# Side-chain chemistry of a nanobody interface with Brassica eL19

A surface that mixes positive charge with exposed hydrophobic groups poses a chemical problem: a binder can pair with the charges or cover the nonpolar atoms, and either choice means displacing water. The site examined here, on a Brassica protein containing the large ribosomal subunit eL19 domain, was of this kind. Lysines and arginines lay among aliphatic and aromatic side chains, mostly on helices.

Target sequence: MNRLRVLRRFLLNYREKNKIDKHMYHDMYKKVKGGVFKNKRVLMESIHKSKVEQAREKTLSDQFEAKRVKNKARKERKFARKEERLARGAGGGEIAVVS

Starting nanobody (VHH) sequence: QVQLQESGGGLVQAGGSLRLSCAASGIYFEFYDAAWYRQTPGKQRERIAIIRDDGSTNYVDSVKGRFTISRDDAKNTMYLQMNSLIPEDTAVYYCNLEDDFPDFPEEFWGRGTQVTVSS

This is the structural model for those sequences.
């Protein structure tokens, strides 16, 4: 069994197990056709590195979203305190007379 | 070069606990099912616990409820938490990795670590 056939079968097996997504499958498949990987272990290393990078990108994206939600909540609390302050001022304040 | 190195074995009294570790170099755990085997002199090596690459686990009845297998693929390490140890648990414990890839499956073994449980 030749090297190329083994690598392609490995990629297909990993895709069927949902261990890699379609994007990563197609990227690795092109690299296998181009002769980038000498053996199964080199391909495994490339998949591992790609998964680590995907996880890092997800972590950064989640951190950014958490900051956005926190800032939105802070803005909402600030607005609520301002509305409360204005309501108390209006209830205790006196409007200037006509004329 | 692939190496699996067990650690955490030793002498412990009955009722005690040990935590075994298996660290890999030259390969990534994420591509393999991981298992612990044990062997007593004159007997065949037996698989006592397995944790597959999807995280599912199985145990033989003699250790179920007392032993817990786990894996940390980011650290390239697998563990066996052994609680409520009895003298019958005395054995050499081996780390094993294998894949289920139908073409040219791979299997790797550690050198083993001795666990001795005294009464």
């Amino acid at each position: 069994m030749n090297r190329l056939r083994v690598l392609r079968r490995f990629l297909l097996n990993y895709r069927e197990k949902n261990k890699i997504d379609k994007h990563m499958y197609h990227d690795m498949y092109k690299k296998v056709k181009g002769g980038v990987f000498k053996n199964k272990r080199v391909l495994m290393e490339s998949i591992h590195k790609s998964k680590v990078e995907q996880a890092r990108e997800k972590t950064l994206s989640d951190q950014f979203e958490a900051k956005r939600v926190k800032n939105k909540a802070r803005k909402e609390r600030k607005f609520a305190r301002k509305e409360e302050r204005l309501a108390r001022g209006a209830g205790g304040g006196e409007i200037a007379v006509v004329s | 070069q692939v190496q699996l190195q067990e650690s955490g074995g030793g002498l412990v009294q009955a009722g005690g606990s040990l935590r075994l570790s298996c660290a890999a170099s030259g390969i990534y755990f994420e591509f393999y099912d991981a298992a612990w085997y044990r062997q007593t002199p004159g007997k065949q090596r037996e698989r006592i616990a397995i944790i597959r690459d999807d995280g599912s686990t199985n145990y033989v009845d003699s250790v179920k409820g007392r032993f817990t297998i786990s894996r940390d693929d980011a650290k390239n390490t697998m563990y066996l938490q052994m609680n409520s140890l009895i003298p019958e648990d005395t054995a050499v414990y081996y780390c094993n990795l294998e894949d289920d890839f139908p073409d040219f499956p791979e299997e790797f073994w550690g050198r083993g670590t001795q666990v001795t449980v005294s009464s």

All structures and binding effects described here came from computation rather than measurement. Residues are numbered sequentially along each chain, without an antibody numbering scheme. Swaps always refer to the binder. Each mutant was made from, and compared with, the working design, meaning the best sequence up to that point.

## The aromatic side chains of CDR1 and CDR3

The F31W+F101E variant was predicted to lose affinity. Binder F31, in CDR1, had rested against target F10, Y14, M44, I47 and H48, while F101, in CDR3, had covered target R9, F10 and N13. The mutant could not be placed reliably. A bulkier ring at 31 or a carboxylate beside target F10 could each have disturbed the fit.

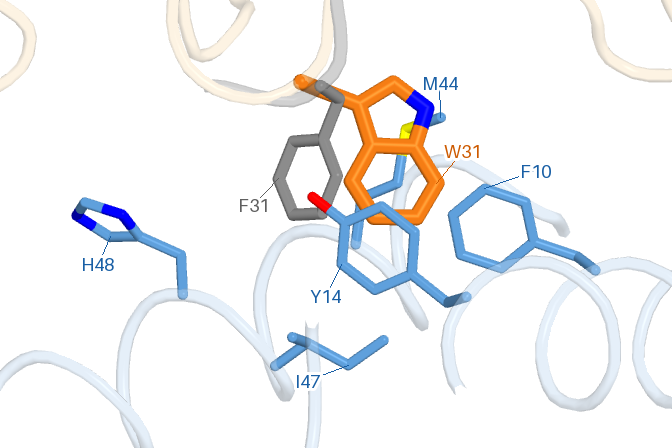
F31W laid onto the earlier pose near target F10, Y14, M44, I47 and H48, with the old side chain gray, the new one orange and target residues blue, as in all close-ups. These views use one predicted model apiece and draw its polar contacts as dashes; only those that persist from model to model count as bonds in the text.

Against the working design, Y28T was predicted to leave a poorer binder. The CDR1 tyrosine had lain against target E45 and H48, and with threonine the binding geometry became uncertain. A short, branched side chain probably could not span the same surface.

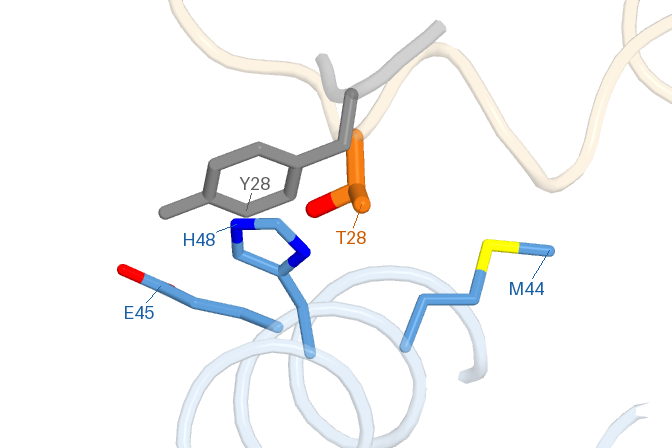
Y28T with target M44, E45 and H48.

Introduced into CDR3, F104W left the modelled affinity about where it was. Tryptophan kept the backbone hydrogen bond to target K40 but lost phenylalanine's packing against target V6. The larger ring brought no evident advantage on its own and was not retained.

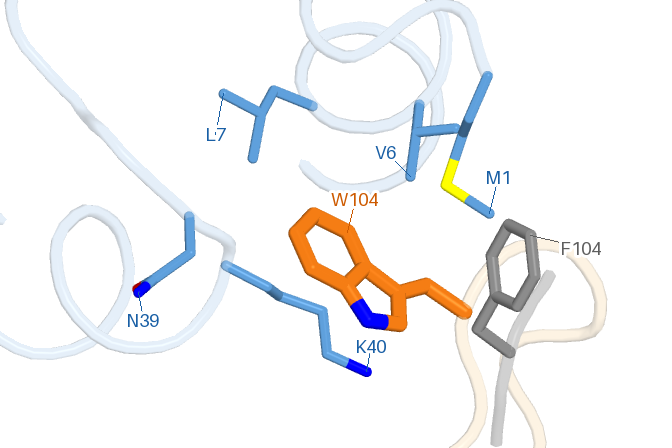
F104W with target M1, V6, L7, N39 and K40.

The F108N variant lost computed affinity. F108, in CDR3, had packed against target R41, and the mutant yielded no dependable model of the complex. An aromatic face can shelter an arginine side chain in a way that a small amide cannot, which may explain the loss.

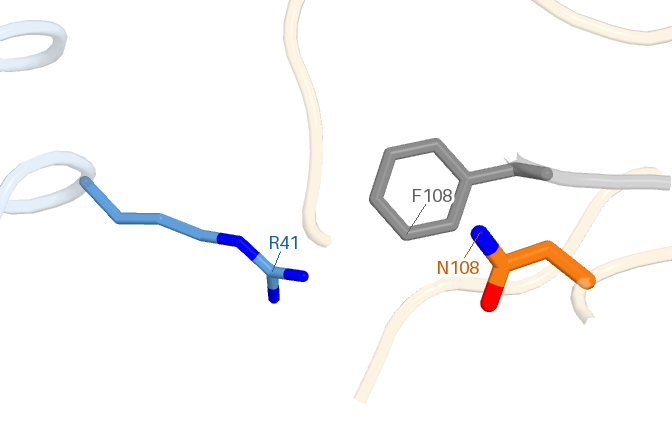
F108N laid onto the earlier pose beside target R41.

F31V+F104Q was expected to make the nanobody a weaker binder. It removed both the ring that met the hydrophobic patch around target F10 and M44 and the ring that met target V6. No convincing arrangement emerged. Reduced nonpolar coverage was a plausible cause, although the swaps could not be judged separately.

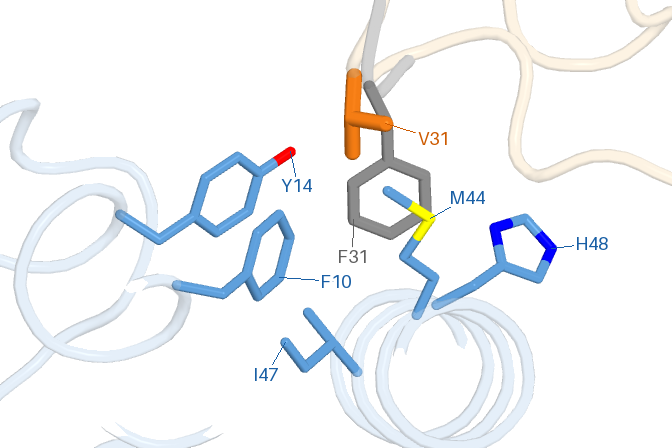
F31V laid onto the earlier pose with target F10, Y14, M44, I47 and H48.

With F104Y, predicted affinity was essentially conserved. Tyrosine still touched target V6, but the backbone hydrogen bond to target K40 disappeared, as did the packing of binder D103 against target R9. Position 104 thus appeared to tolerate different rings, and phenylalanine stayed.

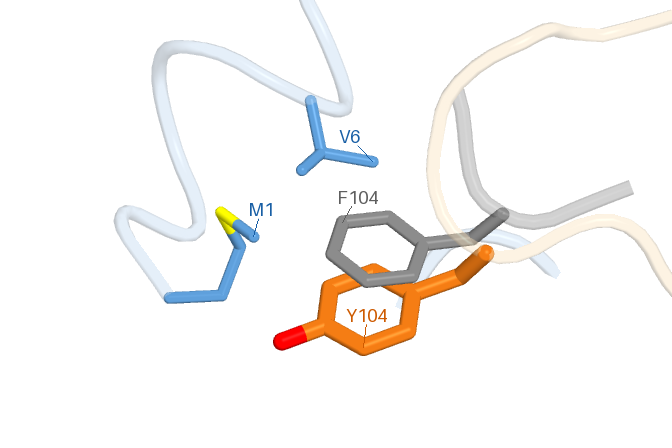
F104Y with target M1 and V6.

The Y28N variant was computed to lose affinity. Like threonine, asparagine left the position of the binder in doubt. Neither small polar residue substituted for tyrosine, suggesting that hydrogen-bonding ability could not replace a broad ring against target E45 and H48.

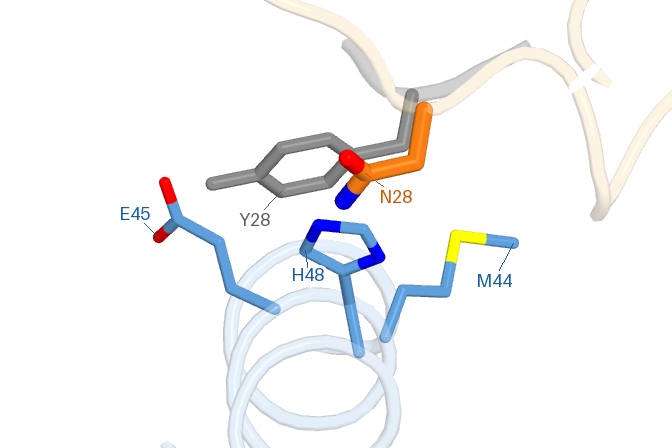
Y28N with target M44, E45 and H48.

## Charged positions and their neighbors

Relative to the working design, Y32D+D100R gave a poorer binder in the predictions. Y32, in CDR1, had only grazed target M44, whereas D100, in CDR3, had formed a salt bridge with target K17. The mutant had no trustworthy pose. Arginine facing lysine may have been repulsive, but an aspartate near methionine could also have been costly.

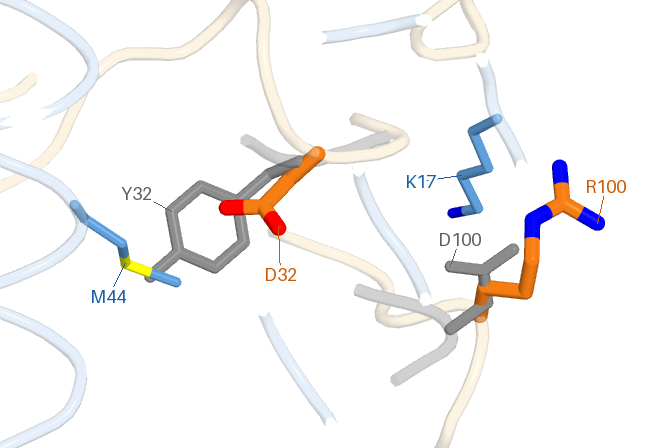
Y32D and D100R laid onto the earlier pose with target K17 and M44.

Introduced together, D54S+D103F+F104W improved the predicted affinity. In CDR2, serine at 54 merely brushed target K19, as aspartate had. In CDR3, position 103 exchanged its packing and salt bridge with target R9 for packing against target M1 and V6. W104 kept the V6 contact and the backbone bond to target K40 while reaching target R3, and binder Y32 settled against target M44.

Broader hydrophobic coverage near the target's N terminus may have outweighed the lost ion pair. F104W alone had been neutral, so the gain apparently needed one or both of the other swaps. This mutant became the working design.

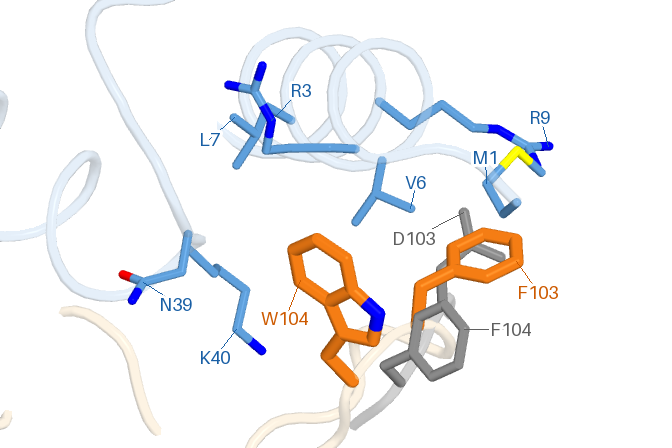
F104W and D103F with target M1, R3, V6, L7, R9, N39 and K40.

The D99L variant gained modelled affinity. This CDR3 position gave up a salt bridge with target K40 and instead packed against K40 and M44, while binder W104 also came to rest on K40. Elsewhere, binder E30 lost a hydrogen bond to target Y14, F31 left target H48, and Y32 left target M44. Leucine probably suited the methionine and the hydrocarbon stem of the lysine, without the cost of desolvating a carboxylate. D99L was carried forward.

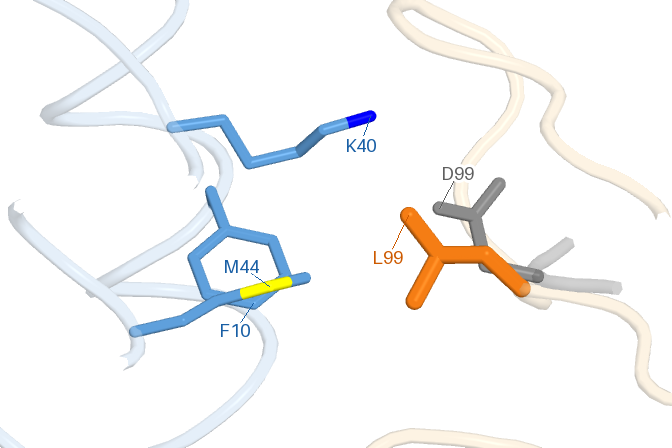
D99L with target F10, K40 and M44.

## Ring contacts and the CDR2 edge

Y28F was predicted to leave binding about unchanged. Phenylalanine lay against target E45 and H48 just as tyrosine had, and binder W104 picked up a contact with target N39. Together with the threonine and asparagine mutants, this pointed to the ring as the useful feature at 28. Tyrosine was kept.

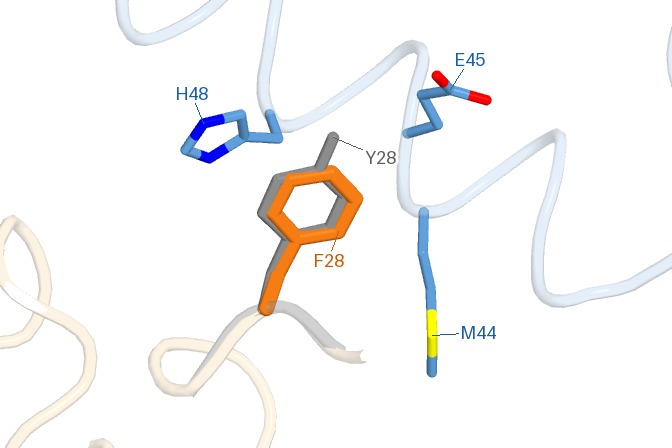
Y28F with target M44, E45 and H48.

With F101L, the computed affinity was compromised. In the working design, F101 had spread across target V6, R9, F10 and N13, whereas leucine reached only F10. Hydrophobicity alone seemed insufficient, and the flat, wider ring was probably needed to cover this helix face.

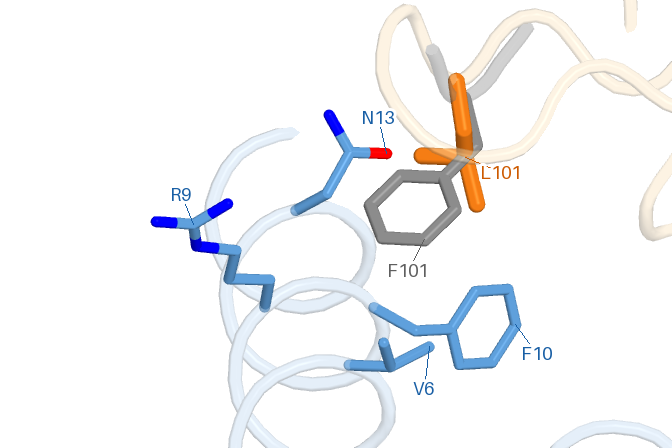
F101L with target V6, R9, F10 and N13.

The W104P variant roughly kept its predicted affinity. Packing against target V6, L7 and K40 gave way to a backbone hydrogen bond with K40. Binder L99 also lost target K40 and M44, and F101 lost target V6. In CDR1, however, E30, F31 and Y32 recovered their respective contacts with target Y14, H48 and M44. That redistribution may have offset the missing indole. Tryptophan remained in the working design.

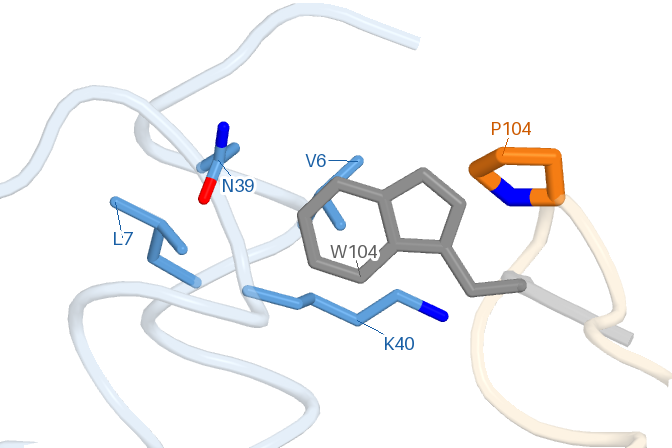
W104P with target V6, L7, N39 and K40.

Compared with the working design, D53Y was predicted to bind less well. The CDR2 aspartate had made a salt bridge with target K17 and a backbone hydrogen bond with target K19. Tyrosine preserved the backbone bond and packed against target Y14, K17 and K19, but could not form the ion pair. At this lysine-rich edge, charge appeared to be worth more than added surface.

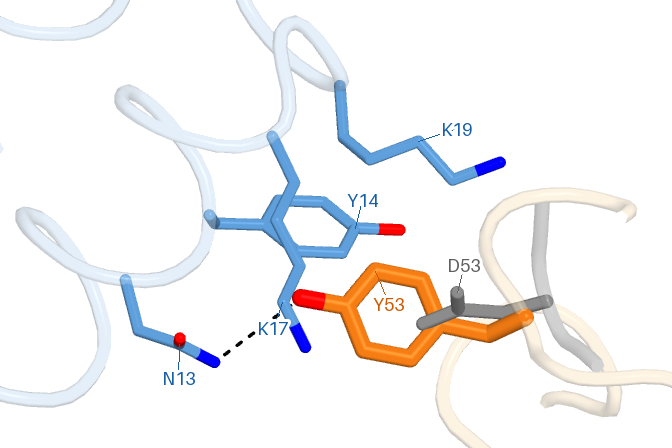
D53Y with target N13, Y14, K17 and K19.

## The CDR3 loop and its flanking contacts

Introduced into CDR3, E98N+P105N gave a higher computed affinity. Neither position touched the target consistently, before or after. Nearby, binder F103 gained a backbone hydrogen bond to target K40, and W104 gained packing against target F10 and M44. Binder L99 drew away from target K40 and M44, and F101 from target V6. The effect was presumably indirect, perhaps a change in loop shape that seated the tryptophan better. Neither swap was tested alone, and both were carried forward.

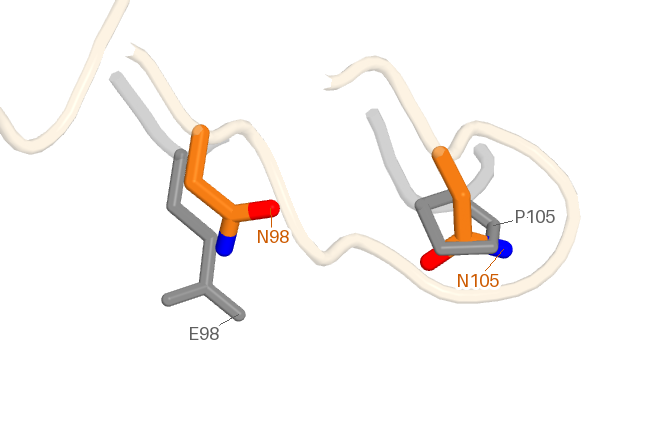
E98N and P105N, with no target residue near enough to be drawn.

The Y28F+F101I variant was predicted to lose affinity. Binder Y28 by now formed a hydrogen bond with target E45, which phenylalanine lost while still packing on E45 and H48. Isoleucine at 101 retained target F10 but not R9 or N13. The earlier single swaps made position 101 the likelier cause, though the missing hydroxyl may have mattered in this background.

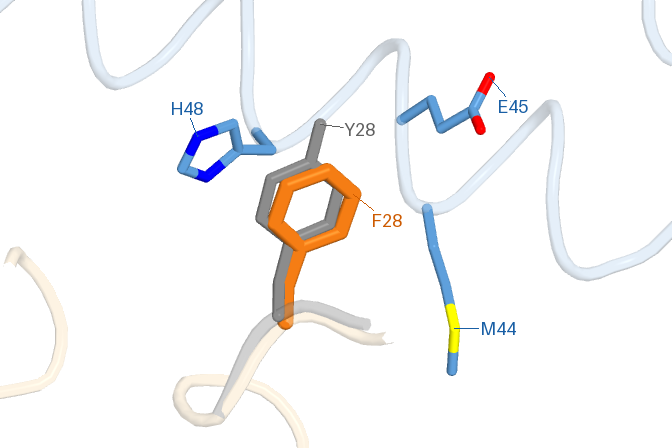
Y28F with target M44, E45 and H48.

D53E+L99I+F103W left a poorer binder in the calculations. Glutamate kept the salt bridge to target K17 and the backbone bond to target K19, and added a salt bridge to K19. Isoleucine packed on target F10, where leucine had only skimmed F10 and M44. Tryptophan at 103 met target M1 and V6 but lacked the backbone bond to target K40. These contacts did not clearly explain the decline.

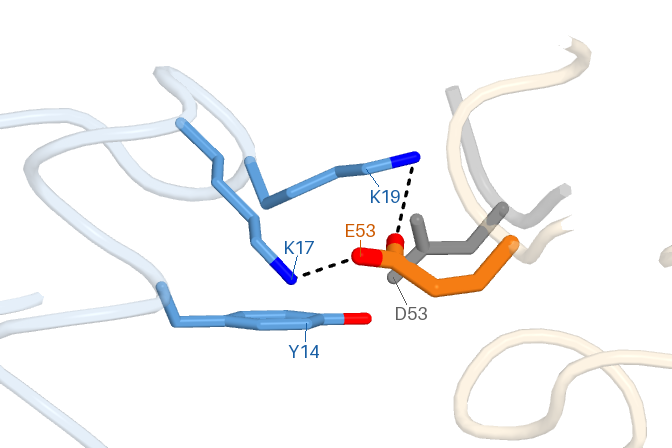
D53E with target Y14, K17 and K19.

With L99G+F103V, predicted affinity fell sharply. Glycine gave up leucine's light contact with target F10 and M44. Valine packed against target M1, V6 and R9 but lost the backbone bond to target K40. Binder F101 shifted from target R9 and N13 to M44, which W104 vacated, while binder E30 and P102 gained packing on target H48 and R9, respectively. A flexible glycine and a β-branched valine may together have unsettled the loop.

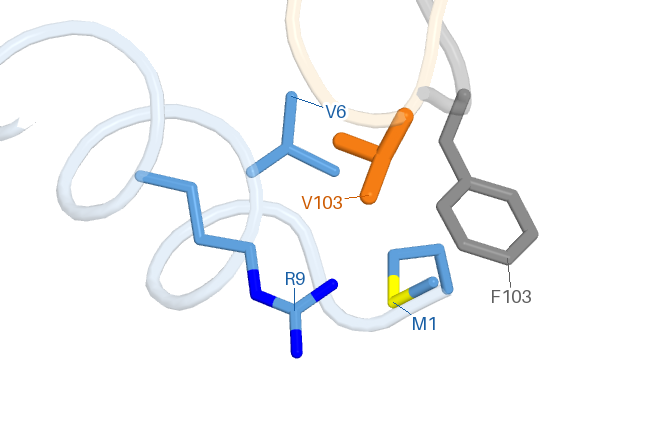
F103V with target M1, V6 and R9.

The D100N variant was expected to keep about the same affinity. Binder D100 no longer held its original salt bridge with target K17, and neither it nor asparagine made lasting target contact. The charge therefore seemed dispensable at this stage, and the swap was not adopted.

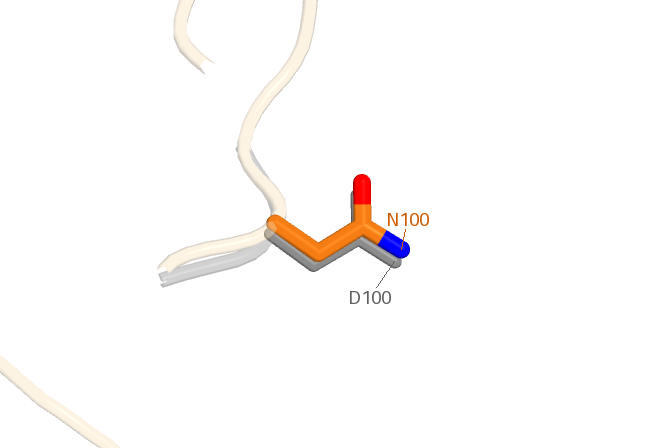
D100N, with no target residue near enough to be drawn.

## The assembled interface

The best design overall carried D54S+E98N+D99L+D103F+F104W+P105N. It was predicted to bind far better than the starting nanobody, with moderate confidence in the modelled interface.

Final sequence: QVQLQESGGGLVQAGGSLRLSCAASGIYFEFYDAAWYRQTPGKQRERIAIIRDSGSTNYVDSVKGRFTISRDDAKNTMYLQMNSLIPEDTAVYYCNLNLDFPFWNEEFWGRGTQVTVSS

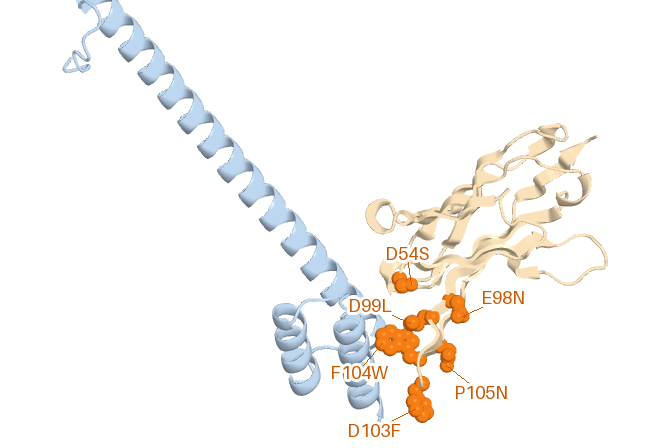
The final complex, with the target pale blue, the binder pale orange and side chains that differ from the start shown as orange spheres.

The predictions favored an aromatic center bordered by polar contacts. Binder F31 covered target F10, Y14, M44 and I47, and F101 spanned target R9, F10 and N13. W104 lay against target V6, L7, F10, K40 and M44, although position 104 had tolerated even proline in an earlier background. Position 28 called for a ring against target E45 and H48, with tyrosine adding a hydrogen bond to E45. At the borders, binder D53 paired with target K17 and bonded through the backbone to K19, while E30 engaged target H48 and K51.

Despite the target's positive charge, acidic residues were not favored everywhere. Leucine was preferred to aspartate at 99. Phenylalanine at 103, with its backbone bond to target K40, and asparagines at 98 and 105 belonged to favorable combinations, though their individual contributions remained unresolved. The models argued against small polar residues at 28 or 108, aliphatic replacements at 101, tyrosine in place of the acid at 53, and especially glycine at 99 combined with valine at 103.